The target is the FAD assembly factor SdhE from Caulobacter mirabilis.

Target sequence: MDDVRLKKIRLRAWRRGFREADLLLGPFADFYCPKFTTGQLDLLEALMDEADQDIYEWFLGRTPTPPQFDNEIMALLKAFDPSTGAPRLGA

Starting minibinder: SRREELKREIRRLLARIERLLPKERNDRNRSYAHFAIVVLEWAADEDASDSDIKYLREEVRYAIENDPELQRSPWDKYYKEALAYLEALLAAQ

Co-folded model of the target and the binder:
Amino acid sequence: MDDVRLKKIRLRAWRRGFREADLLLGPFADFYCPKFTTGQLDLLEALMDEADQDIYEWFLGRTPTPPQFDNEIMALLKAFDPSTGAPRLGA
Amino acid sequence: SRREELKREIRRLLARIERLLPKERNDRNRSYAHFAIVVLEWAADEDASDSDIKYLREEVRYAIENDPELQRSPWDKYYKEALAYLEALLAAQ
Repeated sequence: MDDVRLKKIRLRAWRRGFREADLLLGPFADFYCPKFTTGQLDLLEALMDEADQDIYEWFLGRTPTPPQFDNEIMALLKAFDPSTGAPRLGA
Repeated sequence: SRREELKREIRRLLARIERLLPKERNDRNRSYAHFAIVVLEWAADEDASDSDIKYLREEVRYAIENDPELQRSPWDKYYKEALAYLEALLAAQ
């Protein structure tokens, strides 16, 4: 059951589009999805329904994160190092 | 069975892509390779349903048809190979 859900999330995270968001969301999903609870997956899926450019601008702090997305998933995303595919050391 | 043969072919294609990925330096192209890996891993899963395969087919088809950068990339052919395997899986009993 959850296996199909995780596979769809991974596919959505790596699909075409705004490439900076793909290179953030793809590795993030690879690392965290096997570890996430169903509630954390709910939050991630809701975030991923938003436009990639908006997500990336919230991540960078260029625009304020809307309150409904200012949650633990966004916090984990901001602490994630896409170049290593893992959370930042010493965070 | 024919499906088992196709899934073995898919795993060979997956292995080829996995060998190429470390050599790919272009960020967009690396994203294409990862997407193809996720598609092929799912398609080769023994538990993948026909509904799963149809979903994957539509996602790959959309990418091929709507992404000019993919069409110009070395990854275009791998998406087309993946699509051909997905269609073959759906045609097999």

All structures and outcomes here come from computational prediction, not from experiment.

## Candidate 1

The binder edits are R to A at position 28, D to K at 52 and L to M at 56. The candidate is a much poorer predicted binder than the starting design. R28 lay against the target's R19, D52 grazed its V4 and L56 packed on its L11. No reliable complex emerges, so the cause is unclear.

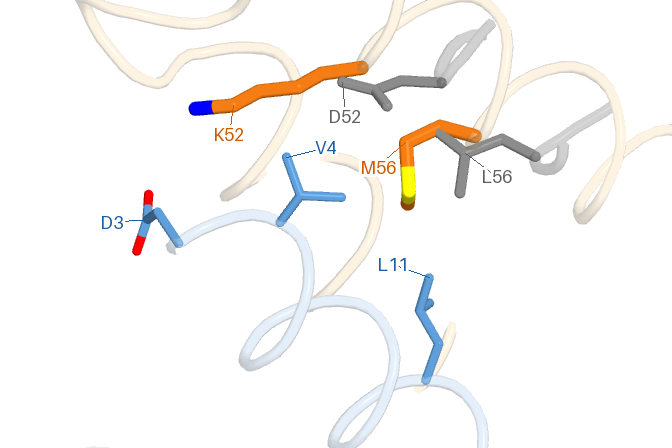
D to K at 52 and L to M at 56 near the target's D3, V4 and L11, with old side chains gray, new ones orange and target residues blue. The close-ups each come from a single predicted structure, whose polar contacts are dashed; the text counts only contacts that most of the models share.

## Candidate 2

With D to W at position 27, V to R at 38 and D to N at 52, predicted binding is about unchanged. W27 trades the target's L23 for F18, R19 and D22. R38 forms a salt bridge with the target's D30 but sits near its like-charged R10, which loses its bridge to binder E41. Gains and losses may cancel. The starting design remains the working design.

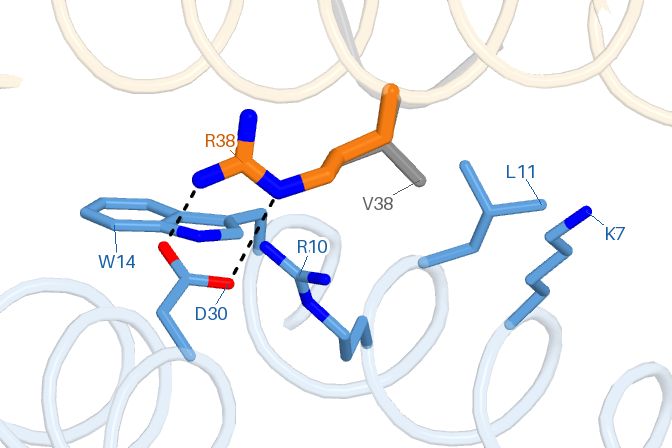
V to R at 38, with the target's R10, L11 and D30.

## Candidate 3

F to N at position 35, Y to W at 55 and Y to Q at 62 give a much poorer predicted binder, with no dependable placement. F35 covered the target's L11, W14 and R15, and Y55 its K8 and L11. Small, polar asparagine may be a weak substitute for the ring at 35, though that edit is not isolated.

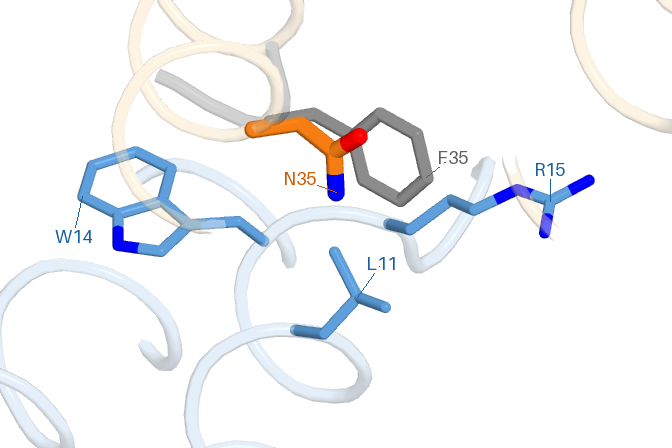
F to N at 35, with the target's L11, W14 and R15.

## Candidate 4

The edits are S to I at position 31, F to Y at 35 and V to N at 38, all in the binder's second helix. This is a better predicted binder and becomes the working design. Where S31 hydrogen-bonded to the target's D22, I31 packs against W14, R19, D22 and L23. Y35 keeps the old ring's contacts, and N38 swaps packing on the target's R10 and L11 for a hydrogen bond to R10. Broader nonpolar coverage at 31 plausibly helps, but the edits share the credit.

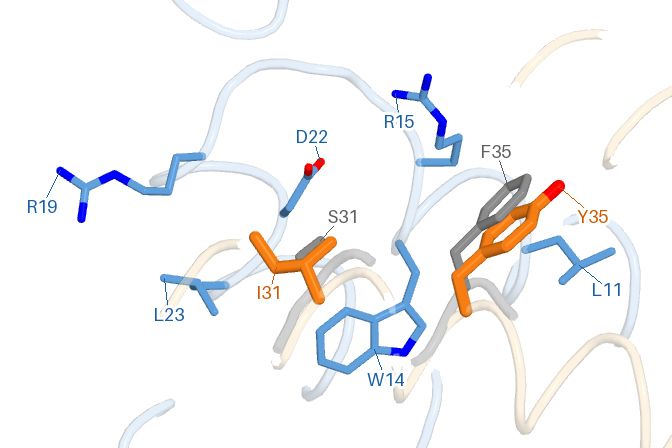
S to I at 31 and F to Y at 35, with the target's L11, W14, D22 and L23.

## Candidate 5

D to G at position 27 and I to K at 31 make a poorer predicted binder. In the working design D27 has a salt bridge with the target's R19, which glycine cannot form. K31 retains only the target's W14, giving up R19, D22 and L23. Either loss could matter.

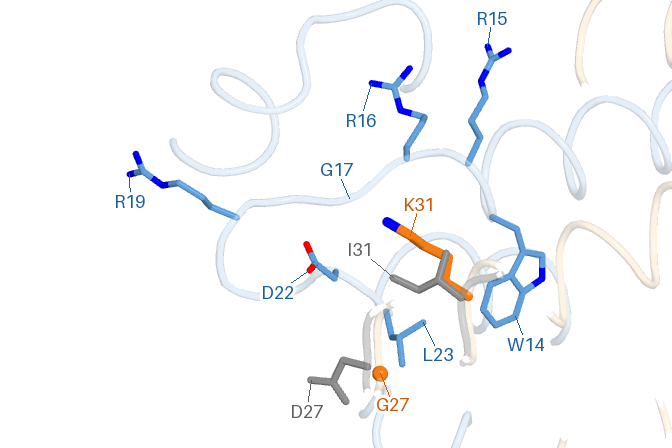
D to G at 27 and I to K at 31, with the target's W14, R19, D22 and L23.

## Candidate 6

After Y to P at position 35 and D to E at 45, the design is a poorer predicted binder. E45 preserves the salt bridge to the target's K7, so proline, which tends to distort helices, is the likelier cause. P35 misses the target's L11, while binder I31 leaves W14 and N38 loses its hydrogen bond.

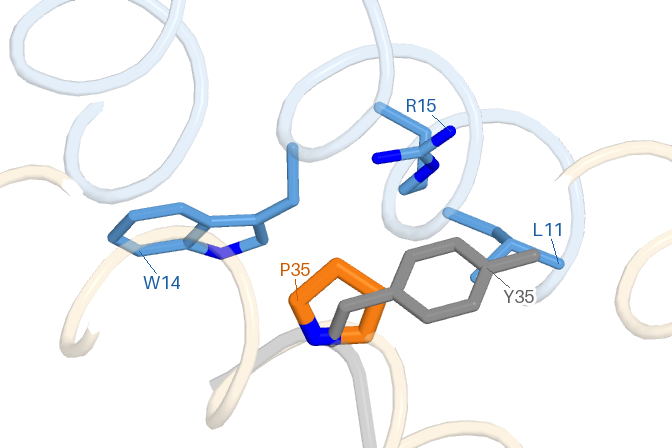
Y to P at 35, with the target's L11, W14 and R15.

## Candidate 7

This candidate has D to Y at position 27, R to F at 28 and R to L at 30. It is a much poorer predicted binder. Y27 keeps the target's L23 but loses the bridge to R19, against which F28 now packs. Position 30 stays off the interface. The lost charge pair may contribute, without clearly explaining so large a drop.

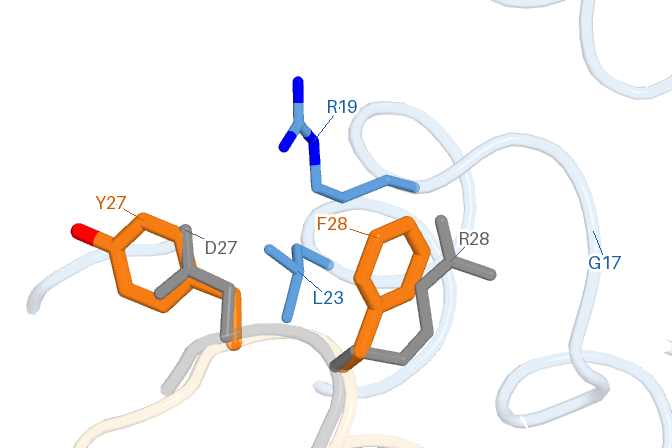
D to Y at 27 and R to F at 28, with the target's R19 and L23.

## Candidate 8

D to S at position 52, E to T at 69 and W to F at 75 yield a better predicted binder, which becomes the working design. Position 52 still only brushes the target's V4, and the others make no lasting contact. Elsewhere, binder R28 gains a salt bridge with the target's D22, and N38 a hydrogen bond to its D30. The effect appears indirect.

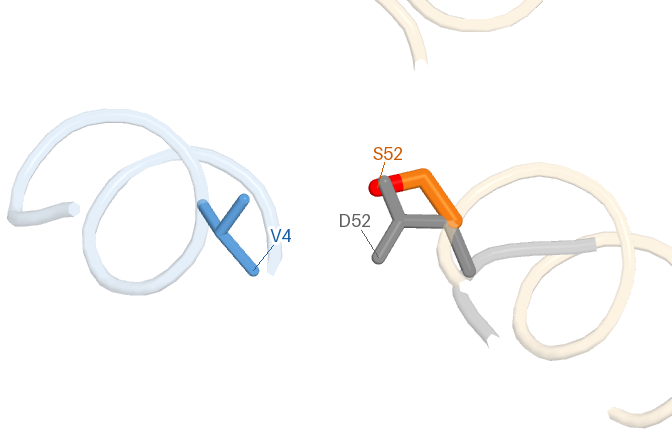
D to S at 52, with the target's V4.

## Candidate 9

The edits are D to Y at position 27 and N to W at 38. A much poorer predicted binder results, with no convincing complex. D27 paired with the target's R19, and N38 hydrogen-bonded to its R10 and D30. Bulky rings probably cannot replace these polar links.

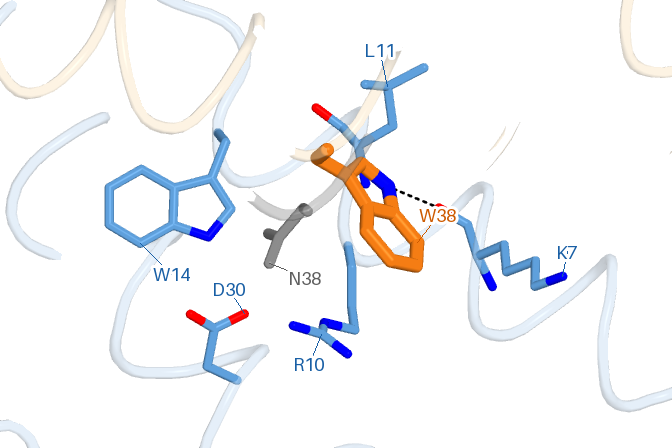
N to W at 38, with the target's R10, L11 and D30.

## Candidate 10

With I to V at position 31 and A to R at 63, the candidate is a poorer predicted binder. The shorter V31 no longer reaches the target's R19, and R63 puts positive charge against its R15. Binder E59 gains a bridge to R15, but the R28 bridge to the target's D22 and the N38 bond to its D30 disappear.

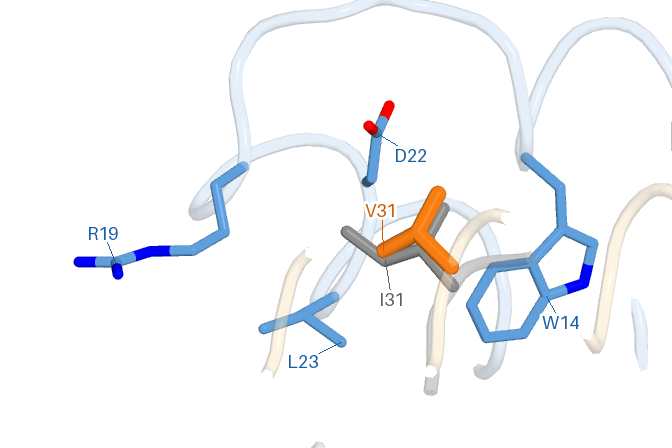
I to V at 31, with the target's W14, R19, D22 and L23.

## Candidate 11

Y to R at position 35, N to K at 38 and Y to H at 62 produce a much poorer predicted binder. The binder shifts on the target. R35 touches only the target's R15, abandoning L11 and W14. K38 pairs with the target's D30 but lies near R10, which loses binder E41. Arginine at 38 was tolerated in candidate 2, so charge there seems an incomplete explanation.

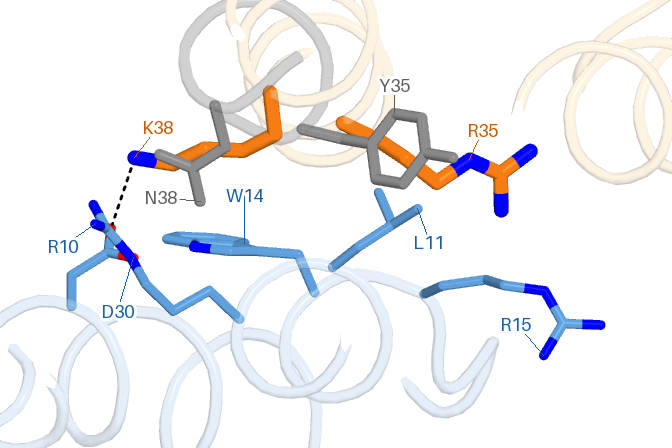
Y to R at 35 and N to K at 38, with the target's R10, W14, R15 and D30.

## Candidate 12

Here the edits are I to T at position 31 and N to F at 38, and the design is a much poorer predicted binder. Smaller, more polar T31 loses the target's R19 and L23. F38 packs on the target's K7, R10 and L11 but cannot hydrogen-bond. It may also crowd its neighbours, since binder Y35 leaves W14 and E41 leaves R10.

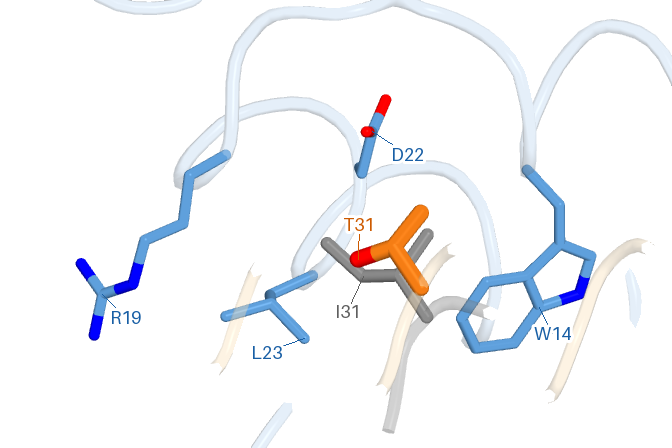
I to T at 31, with the target's W14, R19, D22 and L23.

## Candidate 13

V to I at position 39, E to S at 41 and W to H at 42 give a much poorer predicted binder that finds no settled position. V39 only grazed the target, but E41 bridged to the target's R10 and W42 spanned its V4, K7, K8 and L11. Losing that charge and that broad ring probably both cost.

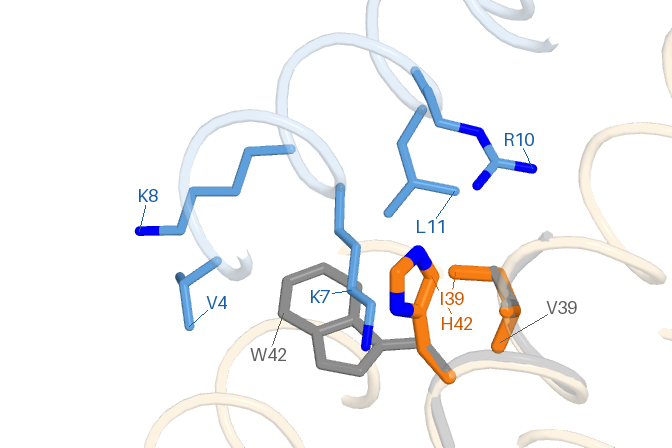
V to I at 39 and W to H at 42, overlaid on the earlier design's pose, with the target's V4, K7, K8 and L11.

## Candidate 14

The edits are Y to F at position 35 and L to F at 56. This is a much poorer predicted binder, without a trustworthy complex. F35 packed on the target's L11, W14 and R15 in the starting design, so suspicion leans toward position 56, where leucine just reached L11 and a ring may not fit.

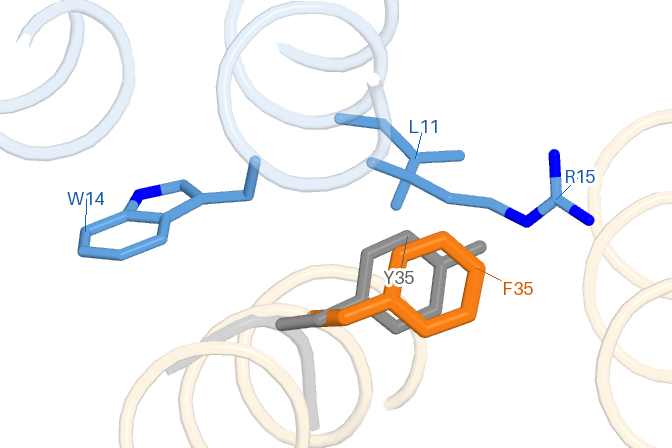
Y to F at 35, with the target's L11, W14 and R15.

## Candidate 15

I to E at position 31, N to Y at 38 and Y to E at 55 make a much poorer predicted binder. No reliable placement is found. The edits put an acid where I31 met the target's L23 and acidic D22, replace the hydrogen-bonding N38, and remove the ring from the target's K8. Their effects cannot be separated.

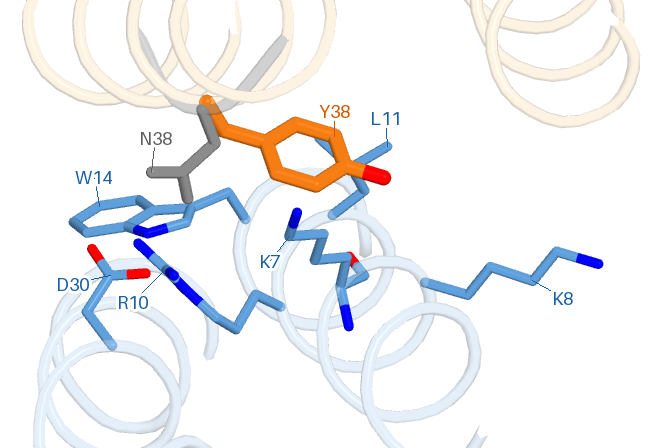
N to Y at 38, overlaid on the earlier design's pose, with the target's R10, L11 and D30.

## Candidate 16

With E to N at position 41, L to R at 56 and A to V at 63, the candidate is a much poorer predicted binder. The complex is uncertain. Neutral N41 cannot form the salt bridge with the target's R10, and R56 brings charge to a spot bordering its nonpolar L11. A63 made only glancing contact.

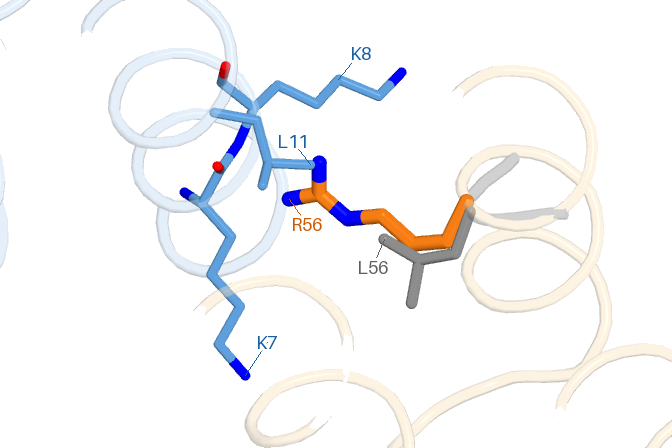
L to R at 56, overlaid on the earlier design's pose, with the target's K7, K8 and L11.

## Candidate 17

H to R at position 34, N to T at 38 and Y to F at 55 yield a poorer predicted binder. R34 stays on the target's W14 and pairs with D30, but approaches the like-charged R10. T38 packs on the target's R10 and L11 without asparagine's hydrogen bonds. F55 still covers the target's K8, so the other edits are likelier causes.

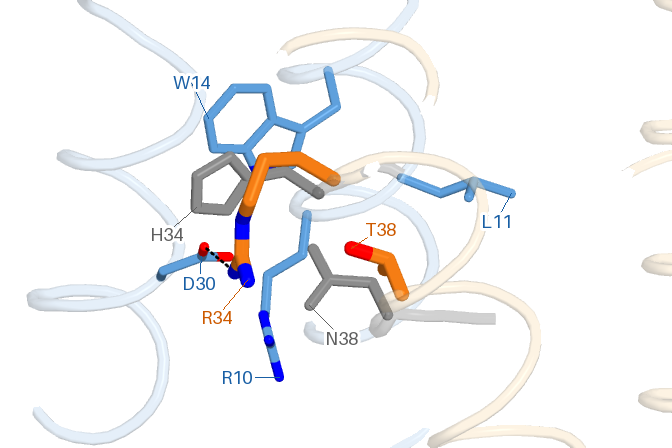
H to R at 34 and N to T at 38, with the target's R10, W14 and D30.

## Candidate 18

The edits are Y to A at position 32 and D to L at 76. The result, a better predicted binder, becomes the working design. Neither position holds a contact with the target, before or after. Binder V39 now packs on the target's L11 and D67 bridges to its R15, while R28 loses D22 and nears R19. The binder may settle differently, but the contacts do not show why.

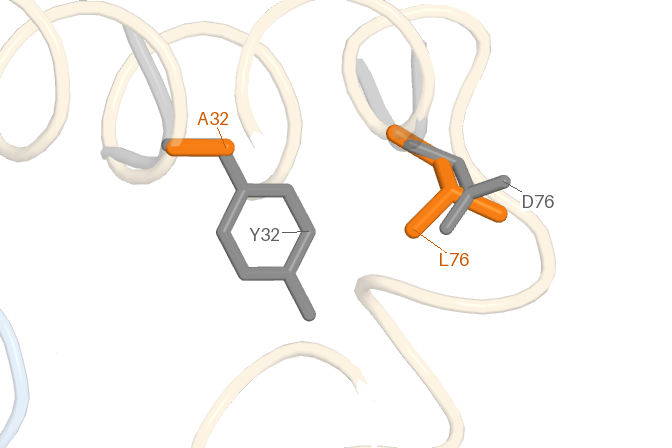
Y to A at 32 and D to L at 76, with no target residue close enough to draw.

## Candidate 19

N to F at position 38, E to P at 46 and A to V at 48 give a much poorer predicted binder. The loop positions 46 and 48 stay off the target. F38 again trades hydrogen bonds for packing on the target's K7, R10 and L11, while binder I31 and Y35 both leave W14. The resemblance to candidate 12 points toward the ring at 38.

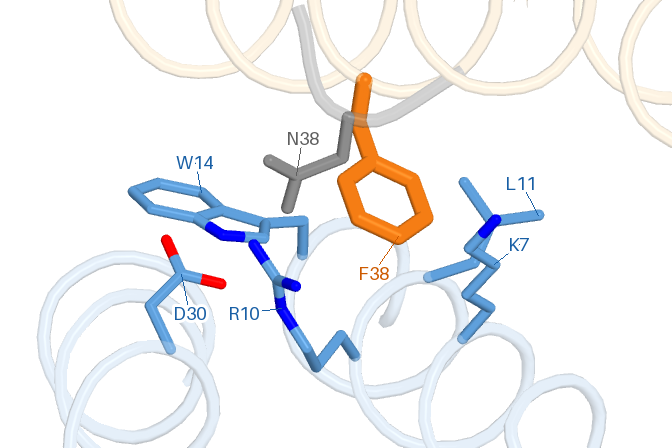
N to F at 38, with the target's K7, R10, L11, W14 and D30.

## What the predictions favor

The best design is candidate 18, a much better predicted binder than the start, with a confidently modelled interface. It carries I31, A32, Y35, N38, S52, T69, F75 and L76.

Final sequence: SRREELKREIRRLLARIERLLPKERNDRNRIAAHYAINVLEWAADEDASDSSIKYLREEVRYAIENDPTLQRSPFLKYYKEALAYLEALLAAQ

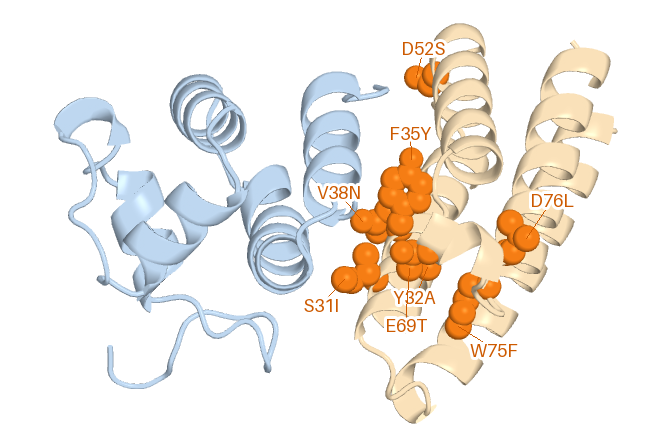
The final complex, with the target pale blue, the binder pale orange and side chains that differ from the start as orange spheres.

The binder's second helix carries most of the interface. The predictions favor isoleucine at 31 against the target's W14, R19, D22 and L23, an aromatic ring at 35 over its L11, W14 and R15, and tryptophan at 42 across its V4, K7, K8 and L11. Binder H34, V39 and Y55 add packing. At 38 they favor compact, polar asparagine, hydrogen-bonded to the target's R10 and D30. Binder acids meet the target's positive charges: D27 with R19, E41 with R10, D45 with K7 and D67 with R15.

The predictions disfavor aromatic rings at 38, shorter or charged residues at 31, and loss of the ring at 35 or the acid at 41. Replacing L56 or W42 also accompanies large predicted losses. Because the edits always come in groups, each of these preferences is an inference.